How does an antibody grip a site built mostly from loops, where exposed backbone lies among aromatic rings and charged arginines? Polar groups that give up water need new partners, and rings need surfaces that fit them. The target here is a C40 family peptidase from Promicromonosporaceae, and the binder is an antibody Fv. All structures and outcomes below are model predictions, untested by experiment.

Target sequence: MPYVFGSSNPAVGLDCSGLVVHVFRHLGVSLPHQSTRIRDSARTVRISRSEARPGDIIWSPGHVSIYLGGGRQIEATRPGGWRVRTANIWQSNPMFLRVV

Starting design: VH: EVQLVESGGGLMRPGGSLKLSCAASGFTFSSYDMSWVRQTPEKRLEWVAYIAGDGKTKYYADTEKGRFTISRDNAKNTLYLQLSSLKIEDTAMYYCVRESNKSGFFDYWGQGTSVTVSS VL: DIKMTQSPSSMYASLGERVTFTCKASQDVDMYLSWFQQRPGKSPKTLIYRAISLKDGVPSRFSGSGSGQDYSLTISSLEYEDMGVYFCLQLKKFPDTFGGGTKLELK

In silico complex, binder last:
Amino acid sequence: MPYVFGSSNPAVGLDCSGLVVHVFRHLGVSLPHQSTRIRDSARTVRISRSEARPGDIIWSPGHVSIYLGGGRQIEATRPGGWRVRTANIWQSNPMFLRVV
Amino acid sequence: EVQLVESGGGLMRPGGSLKLSCAASGFTFSSYDMSWVRQTPEKRLEWVAYIAGDGKTKYYADTEKGRFTISRDNAKNTLYLQLSSLKIEDTAMYYCVRESNKSGFFDYWGQGTSVTVSS
Amino acid sequence: DIKMTQSPSSMYASLGERVTFTCKASQDVDMYLSWFQQRPGKSPKTLIYRAISLKDGVPSRFSGSGSGQDYSLTISSLEYEDMGVYFCLQLKKFPDTFGGGTKLELK
């Protein structure tokens, strides 16, 4: 996936949903810039955690990220200054979404 | 136990300079982003500045307009705010704030240090 | 900048009463919203983060709700120790911005 985030001032609004929108735009998919609207988009479908694969979206109230497999995710969040980071899945009840 | 202790406030004249400090203990300081927040005499809360754990990424509120510099010394577990070209409007209680390194919220606040700017 | 509006600036309530504070953002903050309590003479204390998540150690009578531009903090049964000023904060976009606060006083 092409990378665009992490080197610029996040005052331009690159947040959790902004990372996801940006990544999938480079793959030819238009997703809304809002976490819950990504969940509700016609371009995403819910899948089980056991079926999740690297590249699927992780959703929880107010947050989206990209699953990396192995309990890991890539996210743009406030820690580090809205820079892209990898982390363990810290969300308590994450929902997995596949782009269709 | 997380502790944040601010110091360095005082009475200043307009145009003066002052350096605030925040001594941190009870956690791995370099693993946490930090902010300064001030509370005006009217009791309004205003975010002032942010610094990432490694000290490289910084953001400032527009109201300071280049007059303030946030920094940290991770070897000394200390956060700083350099206030320059002080204005009467900078009168406030200044709080040191730690940010959660998981979900990125203000999780601990210091006791505050008072800055008064008057002519 | 995202403007955060809390209204009214103060309210009165009786012990045991259900109390609800509101906070409106000038644009969608996608649940990047926190609530703080400031008791008289004390530093602010975080109650709720990401609109709905209760910070560890905060009594379960506090809860957060809302999405988009409209957020609420509820105290299910008011206790004496809950007197103070309540602030909301958006963390969606720098500059971070607080609401003006709502003071809670005993009736």
């Amino acid at each position: 996936m092409p990378y665009v985030f992490g080197s610029s001032n996040p005052a331009v609004g690159l947040d959790c949903s902004g990372l996801v929108v940006h990544v999938f735009r480079h793959l030819g998919v238009s997703l809304p810039h809002q976490s819950t609207r990504i969940r509700d988009s016609a371009r995403t479908v819910r899948i089980s955690r056991s079926e999740a694969r690297p590249g699927d979206i992780i959703w929880s109230p107010g947050h989206v990220s990209i699953y990396l497999g192995g309990g890991r995710q890539i996210e743009a969040t406030r820690p580090g200054g809205w820079r892209v980071r990898t982390a363990n899945i810290w969300q308590s009840n994450p929902m997995f979404l596949r782009v269709v | 136990e997380v502790q944040l202790v601010e110091s360095g406030g005082g009475l200043m004249r307009p145009g003066g300079s002052l350096k605030l400090s925040c001594a941190a203990s009870g956690f791995t300081f370099s693993s946490y982003d930090m902010s300064w927040v001030r509370q005006t005499p009217e009791k309004r809360l205003e975010w002032v500045a942010y610094i990432a754990g490694d000290g490289k990424t910084k953001y400032y509120a527009d109201t300071e307009k280049g007059r303030f510099t946030i920094s940290r010394d991770n070897a000394k577990n200390t956060l700083y705010l350099q206030l320059s070209s002080l204005k009467i409007e900078d009168t406030a209680m200044y709080y040191c704030v730690r940010e959660s390194n998981k979900s990125g919220f203000f999780d601990y606040w210091g006791q505050g240090t008072s800055v008064t700017v008057s002519s | 900048d995202i403007k955060m509006t809390q209204s009214p600036s103060s309210m009165y309530a009786s012990l045991g009463e259900r109390v609800t504070f509101t906070c409106k953002a000038s644009q969608d903050v996608d649940m990047y919203l926190s609530w703080f309590q400031q008791r008289p003479g004390k530093s602010p204390k975080t109650l709720i983060y990401r609109a709905i998540s209760l910070k560890d150690g905060v009594p379960s009578r506090f809860s957060g709700s809302g999405s988009g531009q409209d957020y609420s903090l509820t105290i299910s049964s008011l206790e004496y120790e809950d007197m103070g000023v309540y602030f909301c904060l958006q963390l969606k976009k720098f500059p971070d911005t607080f609401g003006g606060g709502t003071k809670l006083e005993l009736k």

Numbering runs sequentially along each chain, not by an antibody scheme. Binder residues are marked VH or VL, and unmarked residues belong to the target. Each step alters the incumbent, the best design so far.

Could VL R50→P + VL F94→R weaken the interaction with the target?

Result: Unlikely; the pair is predicted to strengthen it. In CDR-L2, VL R50 hydrogen-bonds to the G62 backbone, whereas proline only grazes P61. In CDR-L3, VL F94 lies against R78 and W82, and arginine keeps only W82. Elsewhere, VH G104 gains a backbone hydrogen bond to R78. Arginine's flat tip can suit a tryptophan ring, but neither substitution can be credited alone. Both carry forward.

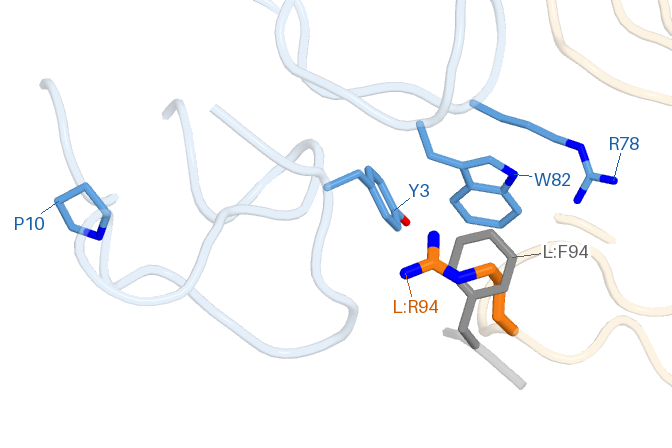
VL F94→R near target R78 and W82, with the old side chain gray, the new one orange and target residues blue. Each close-up shows one of several predicted models, with close polar atoms joined by dashes; the discussion ignores those that don't recur across predictions.

Is the VH Y50→E + VL R94→K variant expected to bind more tightly than the incumbent?

Result: No, less tightly. VH Y50, in CDR-H2, hydrogen-bonds to the backbone of R78 and G81 and rests against G81 and W82. Glutamate trades these contacts for a salt bridge to R78 and a hydrogen bond to W82. VL K94 still touches W82 but brings positive charge near R78. Lost ring packing or charge repulsion may outweigh the new bonds. The incumbent stays.

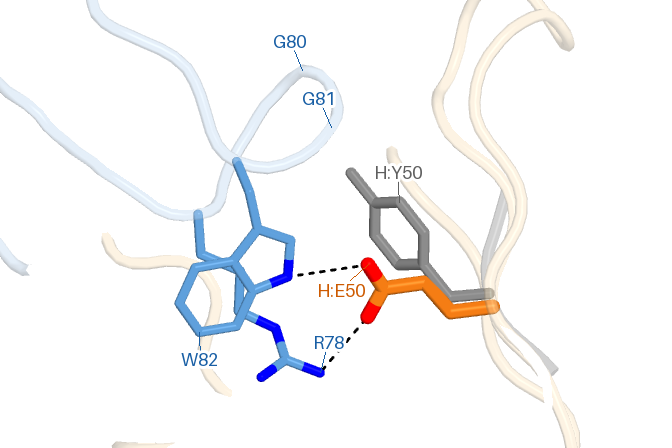
VH Y50→E with target R78, G80, G81 and W82.

If the VL K92→L variant were built, would it be predicted to beat the incumbent?

Result: Probably not; it would fall short. This CDR-L3 lysine touches F5 and hydrogen-bonds to Y3 through its own backbone. Leucine keeps the F5 contact but loses the bond. A branched, greasy side chain may fit this spot poorly, even beside an aromatic ring. Lysine stays.

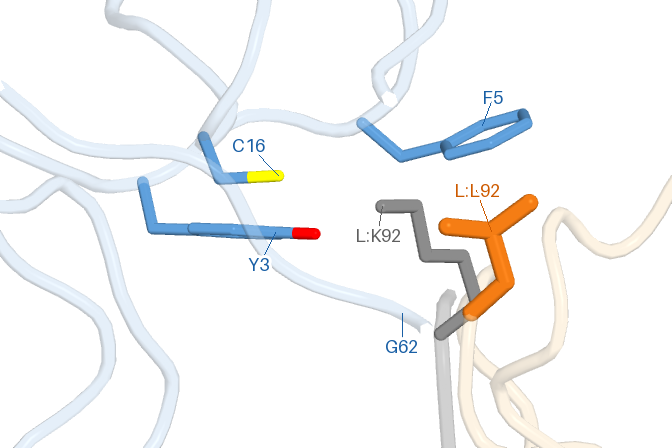
VL K92→L with target Y3 and F5.

How would you describe the predicted impact of VH D33→Y + VL K92→Y on binding?

Result: Strongly negative, most likely. In the incumbent, VH D33 of CDR-H1 sits against P79 and hydrogen-bonds to the G80 backbone, while VL K92 meets Y3 and F5. The variant cannot be placed reliably on the target, so its contacts are unknown. Either large ring might crowd the interface. Neither is kept.

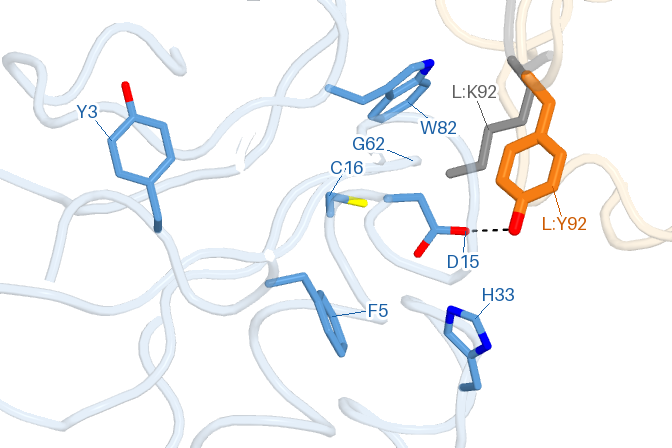
VL K92→Y with target Y3, F5, D15 and W82.

Is the binder predicted to bind better with VH S100→M + VL D30→T?

Result: No, much worse. VH S100, in CDR-H3, only brushes P79, but VL D30, in CDR-L1, hydrogen-bonds to Q34 and to both the side chain and backbone of S35. No trustworthy binding geometry emerges for the variant. Threonine may fail to replace the carboxylate's bonds, or methionine may lack room. The incumbent stays.

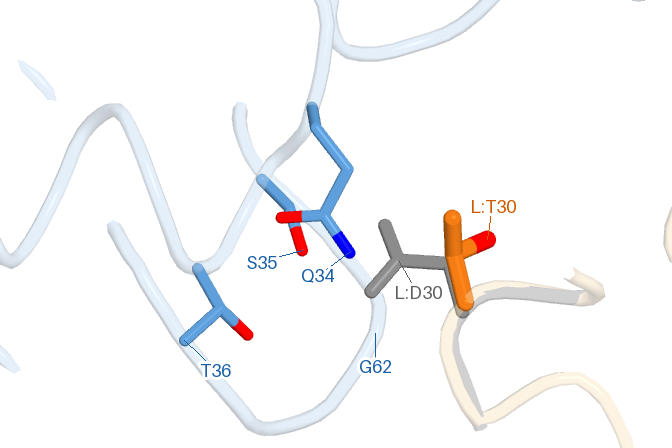
VL D30→T, overlaid on the incumbent's pose, with target Q34, S35 and T36.

Could VH G104→N + VL Y32→F weaken the interaction?

Result: Yes, the prediction is that it does. In CDR-H3, asparagine bonds to T77 and leans on R78, but glycine's backbone bond to R78 disappears. In CDR-L1, phenylalanine keeps tyrosine's contact with G62 but lacks the hydroxyl to bond to H63. Glycine may permit a backbone shape that asparagine disturbs, though this step cannot separate the substitutions. Both are dropped.

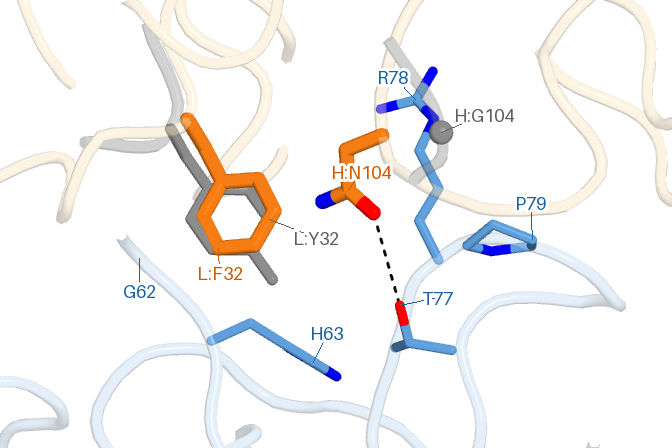
VL Y32→F and VH G104→N with target G62, H63, T77 and R78.

Is the VL K92→G variant expected to bind more tightly than the incumbent?

Result: No, about as tightly. Glycine gives up the Y3 bond and only skims Y3, F5 and W82, while neighboring VL L91 gains a backbone bond and side-chain contact with R78. A more flexible loop may offset the losses. The tie leaves the incumbent in place.

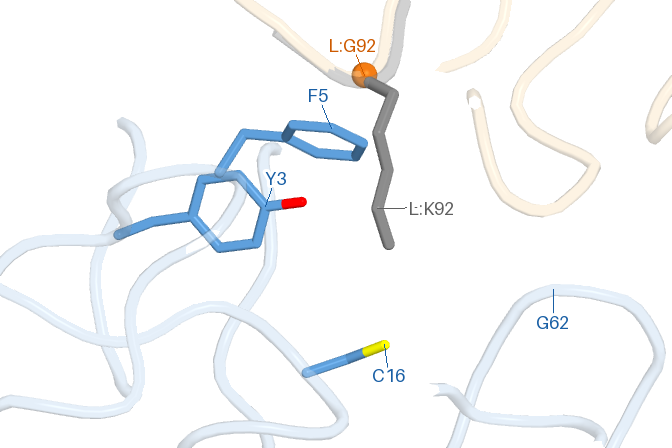
VL K92→G with target Y3 and F5.

If the VL L91→K variant were built, would it be predicted to beat the incumbent?

Result: Probably not; it would fall far short. This CDR-L3 leucine has only light contact with R78 and W82. Lysine presses against R78 and bonds to it through the backbone, but sets one positive charge beside another. R78 loses its salt bridge to VH E99 and its bond to VH G104, suggesting that the charge disrupts its surroundings. Leucine stays.

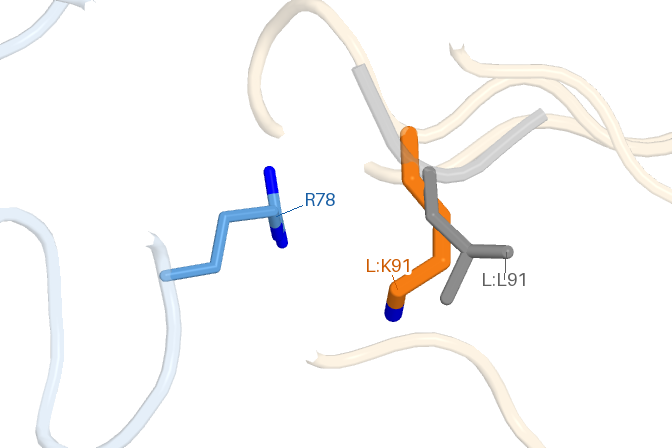
VL L91→K with target R78.

How would you describe the predicted impact of VL Y32→L?

Result: Positive, most likely. Leucine keeps the G62 contact and loses the H63 bond, and the bond from VL K92 to Y3 also goes. The contacts do not explain the gain, though a smaller side chain may fit better. The H63 bond appears dispensable, which casts more suspicion on VH G104→N in the earlier pair. VL L32 carries forward.

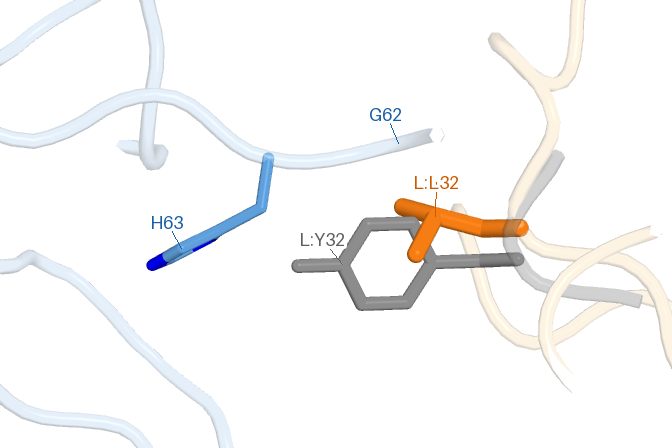
VL Y32→L with target G62 and H63.

Is the binder predicted to bind better with VH T57→V?

Result: No, about the same. Threonine and valine have similar shapes, and both rest against G81 from CDR-H2, so the hydroxyl seems to add little. The incumbent stays.

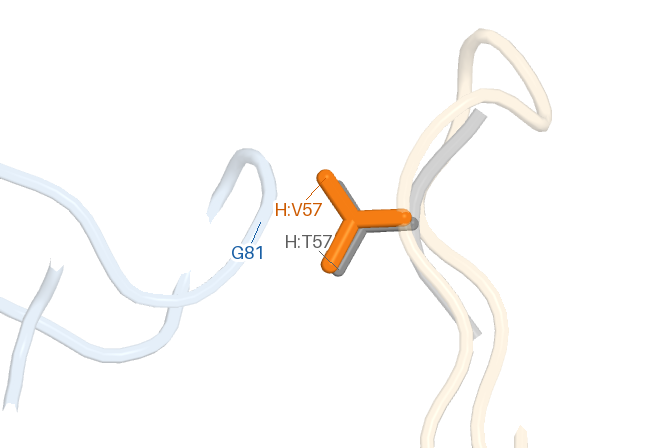
VH T57→V with target G81.

Could VH Y50→G + VL L91→F weaken the interaction?

Result: Yes, it is predicted to. Glycine keeps none of tyrosine's contacts with R78, G81 and W82. Phenylalanine turns a glancing touch on R78 into close contact and a backbone bond, while VL R94 comes near R78's like charge. Losing the tyrosine plausibly costs more than the new ring returns. Neither is kept.

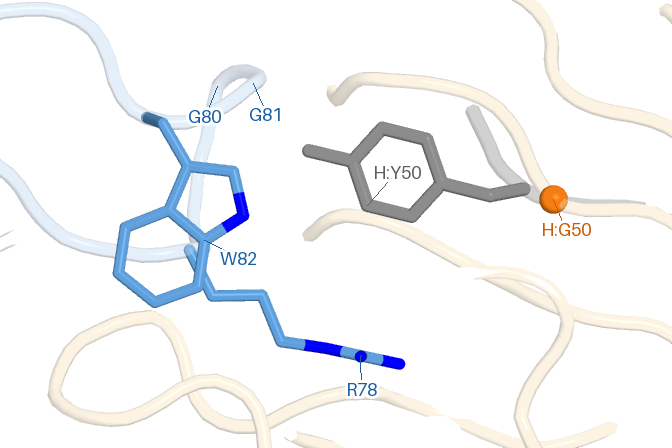
VH Y50→G with target R78, G80, G81 and W82.

Is the VH D33→E + VL D28→E variant expected to bind more tightly than the incumbent?

Result: No, far less tightly. Each glutamate preserves its aspartate's contacts: VH E33 with P79 and G80, and VL E28, in CDR-L1, with Q34. However, VH Y50 and VH T57 lose hold of G81, and VL R94 approaches R78. The extra length may push neighboring contacts out of register. Both aspartates stay.

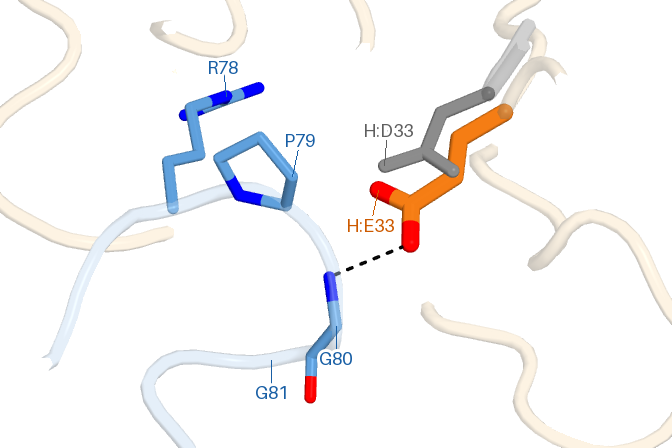
VH D33→E with target R78, P79, G80 and G81.

If the VH Y50→W + VH F106→Q variant were built, would it be predicted to beat the incumbent?

Result: Probably not; it would fall short. Tryptophan covers G80 and G81 but loses tyrosine's W82 contact and its bonds to the target backbone. VH T57 and VH Y59 also lose contact with G81 and W82, respectively. At VH 106, in CDR-H3, either residue merely grazes R78. The likelier cause is that VH 50 needs tyrosine's particular ring and hydroxyl. The incumbent stays.

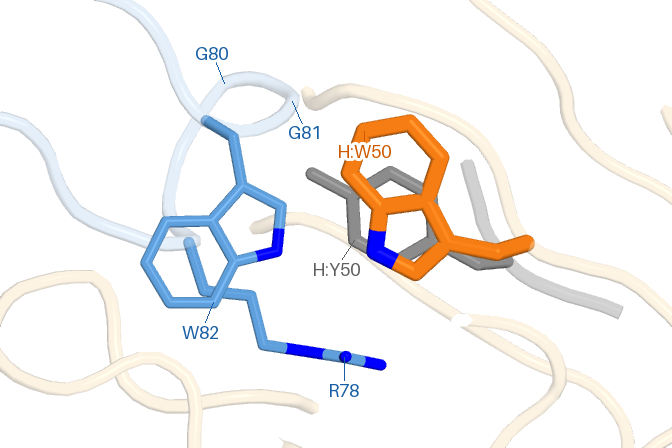
VH Y50→W with target R78, G80, G81 and W82.

How would you describe the predicted impact of VH T57→V + VL K92→G?

Result: Positive, most likely. Valine keeps the G81 contact. Glycine surrenders lysine's packing against F5 and its salt bridge to D15 in this incumbent, but VL L32 now reaches F5 and VL L91 gains a backbone bond to R78. Each substitution was neutral alone, although glycine was tried before VL L32 arrived. Removing the lysine may give that leucine room, but valine's share is unresolved. Both carry forward.

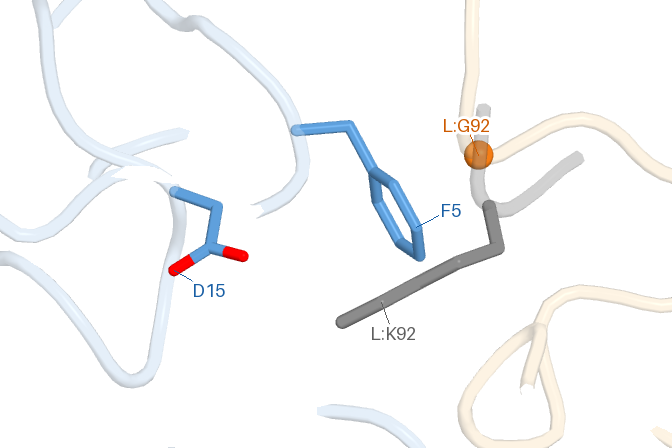
VL K92→G with target F5 and D15.

Is the binder predicted to bind better with VH K102→F + VH G104→D?

Result: No, much worse. In CDR-H3, phenylalanine keeps lysine's contact with W90 but loses its backbone bond to R85. Aspartate touches R78 and bonds to T77 and the R78 backbone, replacing the bond made by glycine's own backbone. As with asparagine, a side chain at VH 104 may distort the loop, though phenylalanine could share the blame. The incumbent stays.

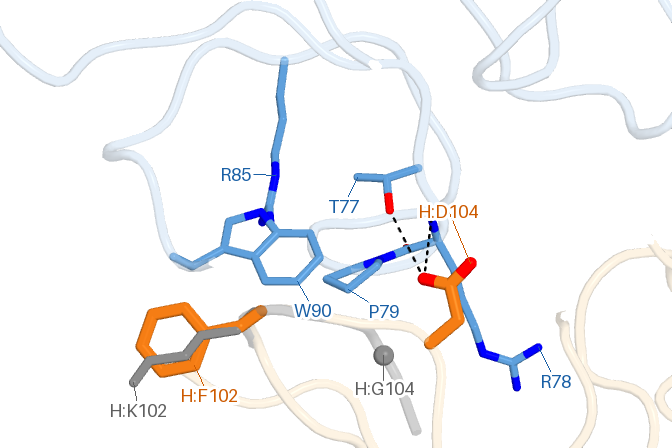
VH K102→F and VH G104→D with target T77, R78, R85 and W90.

The best design overall carries VH T57→V + VL Y32→L + VL R50→P + VL K92→G + VL F94→R. Its interface is confidently modelled, and it is predicted to bind far better than the start.

Final design: VH: EVQLVESGGGLMRPGGSLKLSCAASGFTFSSYDMSWVRQTPEKRLEWVAYIAGDGKVKYYADTEKGRFTISRDNAKNTLYLQLSSLKIEDTAMYYCVRESNKSGFFDYWGQGTSVTVSS VL: DIKMTQSPSSMYASLGERVTFTCKASQDVDMLLSWFQQRPGKSPKTLIYPAISLKDGVPSRFSGSGSGQDYSLTISSLEYEDMGVYFCLQLGKRPDTFGGGTKLELK

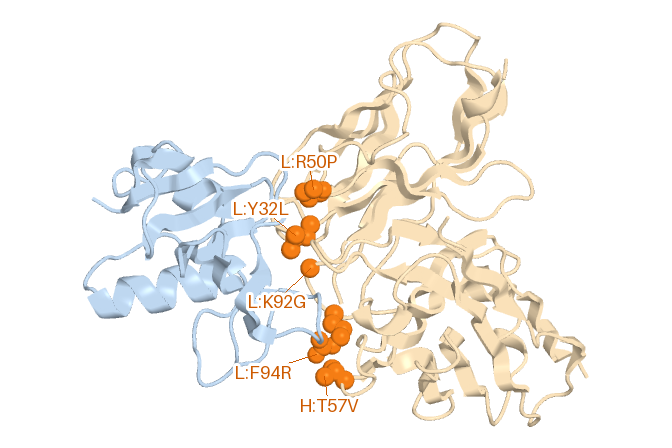
The final complex, with the target pale blue, the binder pale orange and side chains that differ from the start as orange spheres.

What, then, does this target want? The predictions favor a close fit around its loop from R78 to W82. R78 takes salt bridges from VH E99 and VL D96, and backbone bonds from VH G104 and VL L91. A short carboxylate at VH 33 meets G80, tyrosine at VH 50 bonds to G81 and lies against W82, and VH Y59 and VL R94 also flank W82. Farther out, VL D30 holds Q34 and S35, while VH 101 to 103 engage R85 through backbone bonds and W90 through packing.

Near F5, P61 and G62, the predictions favor compact residues: leucine at VL 32, proline at VL 50 and glycine at VL 92, the latter two adopted only within pairs. They disfavor lysine at VL 91, beside R78, and leucine at VL 92. On evidence from paired substitutions, they also caution against replacing VH Y50 or VL D30, enlarging VH D33 and giving VH G104 a side chain.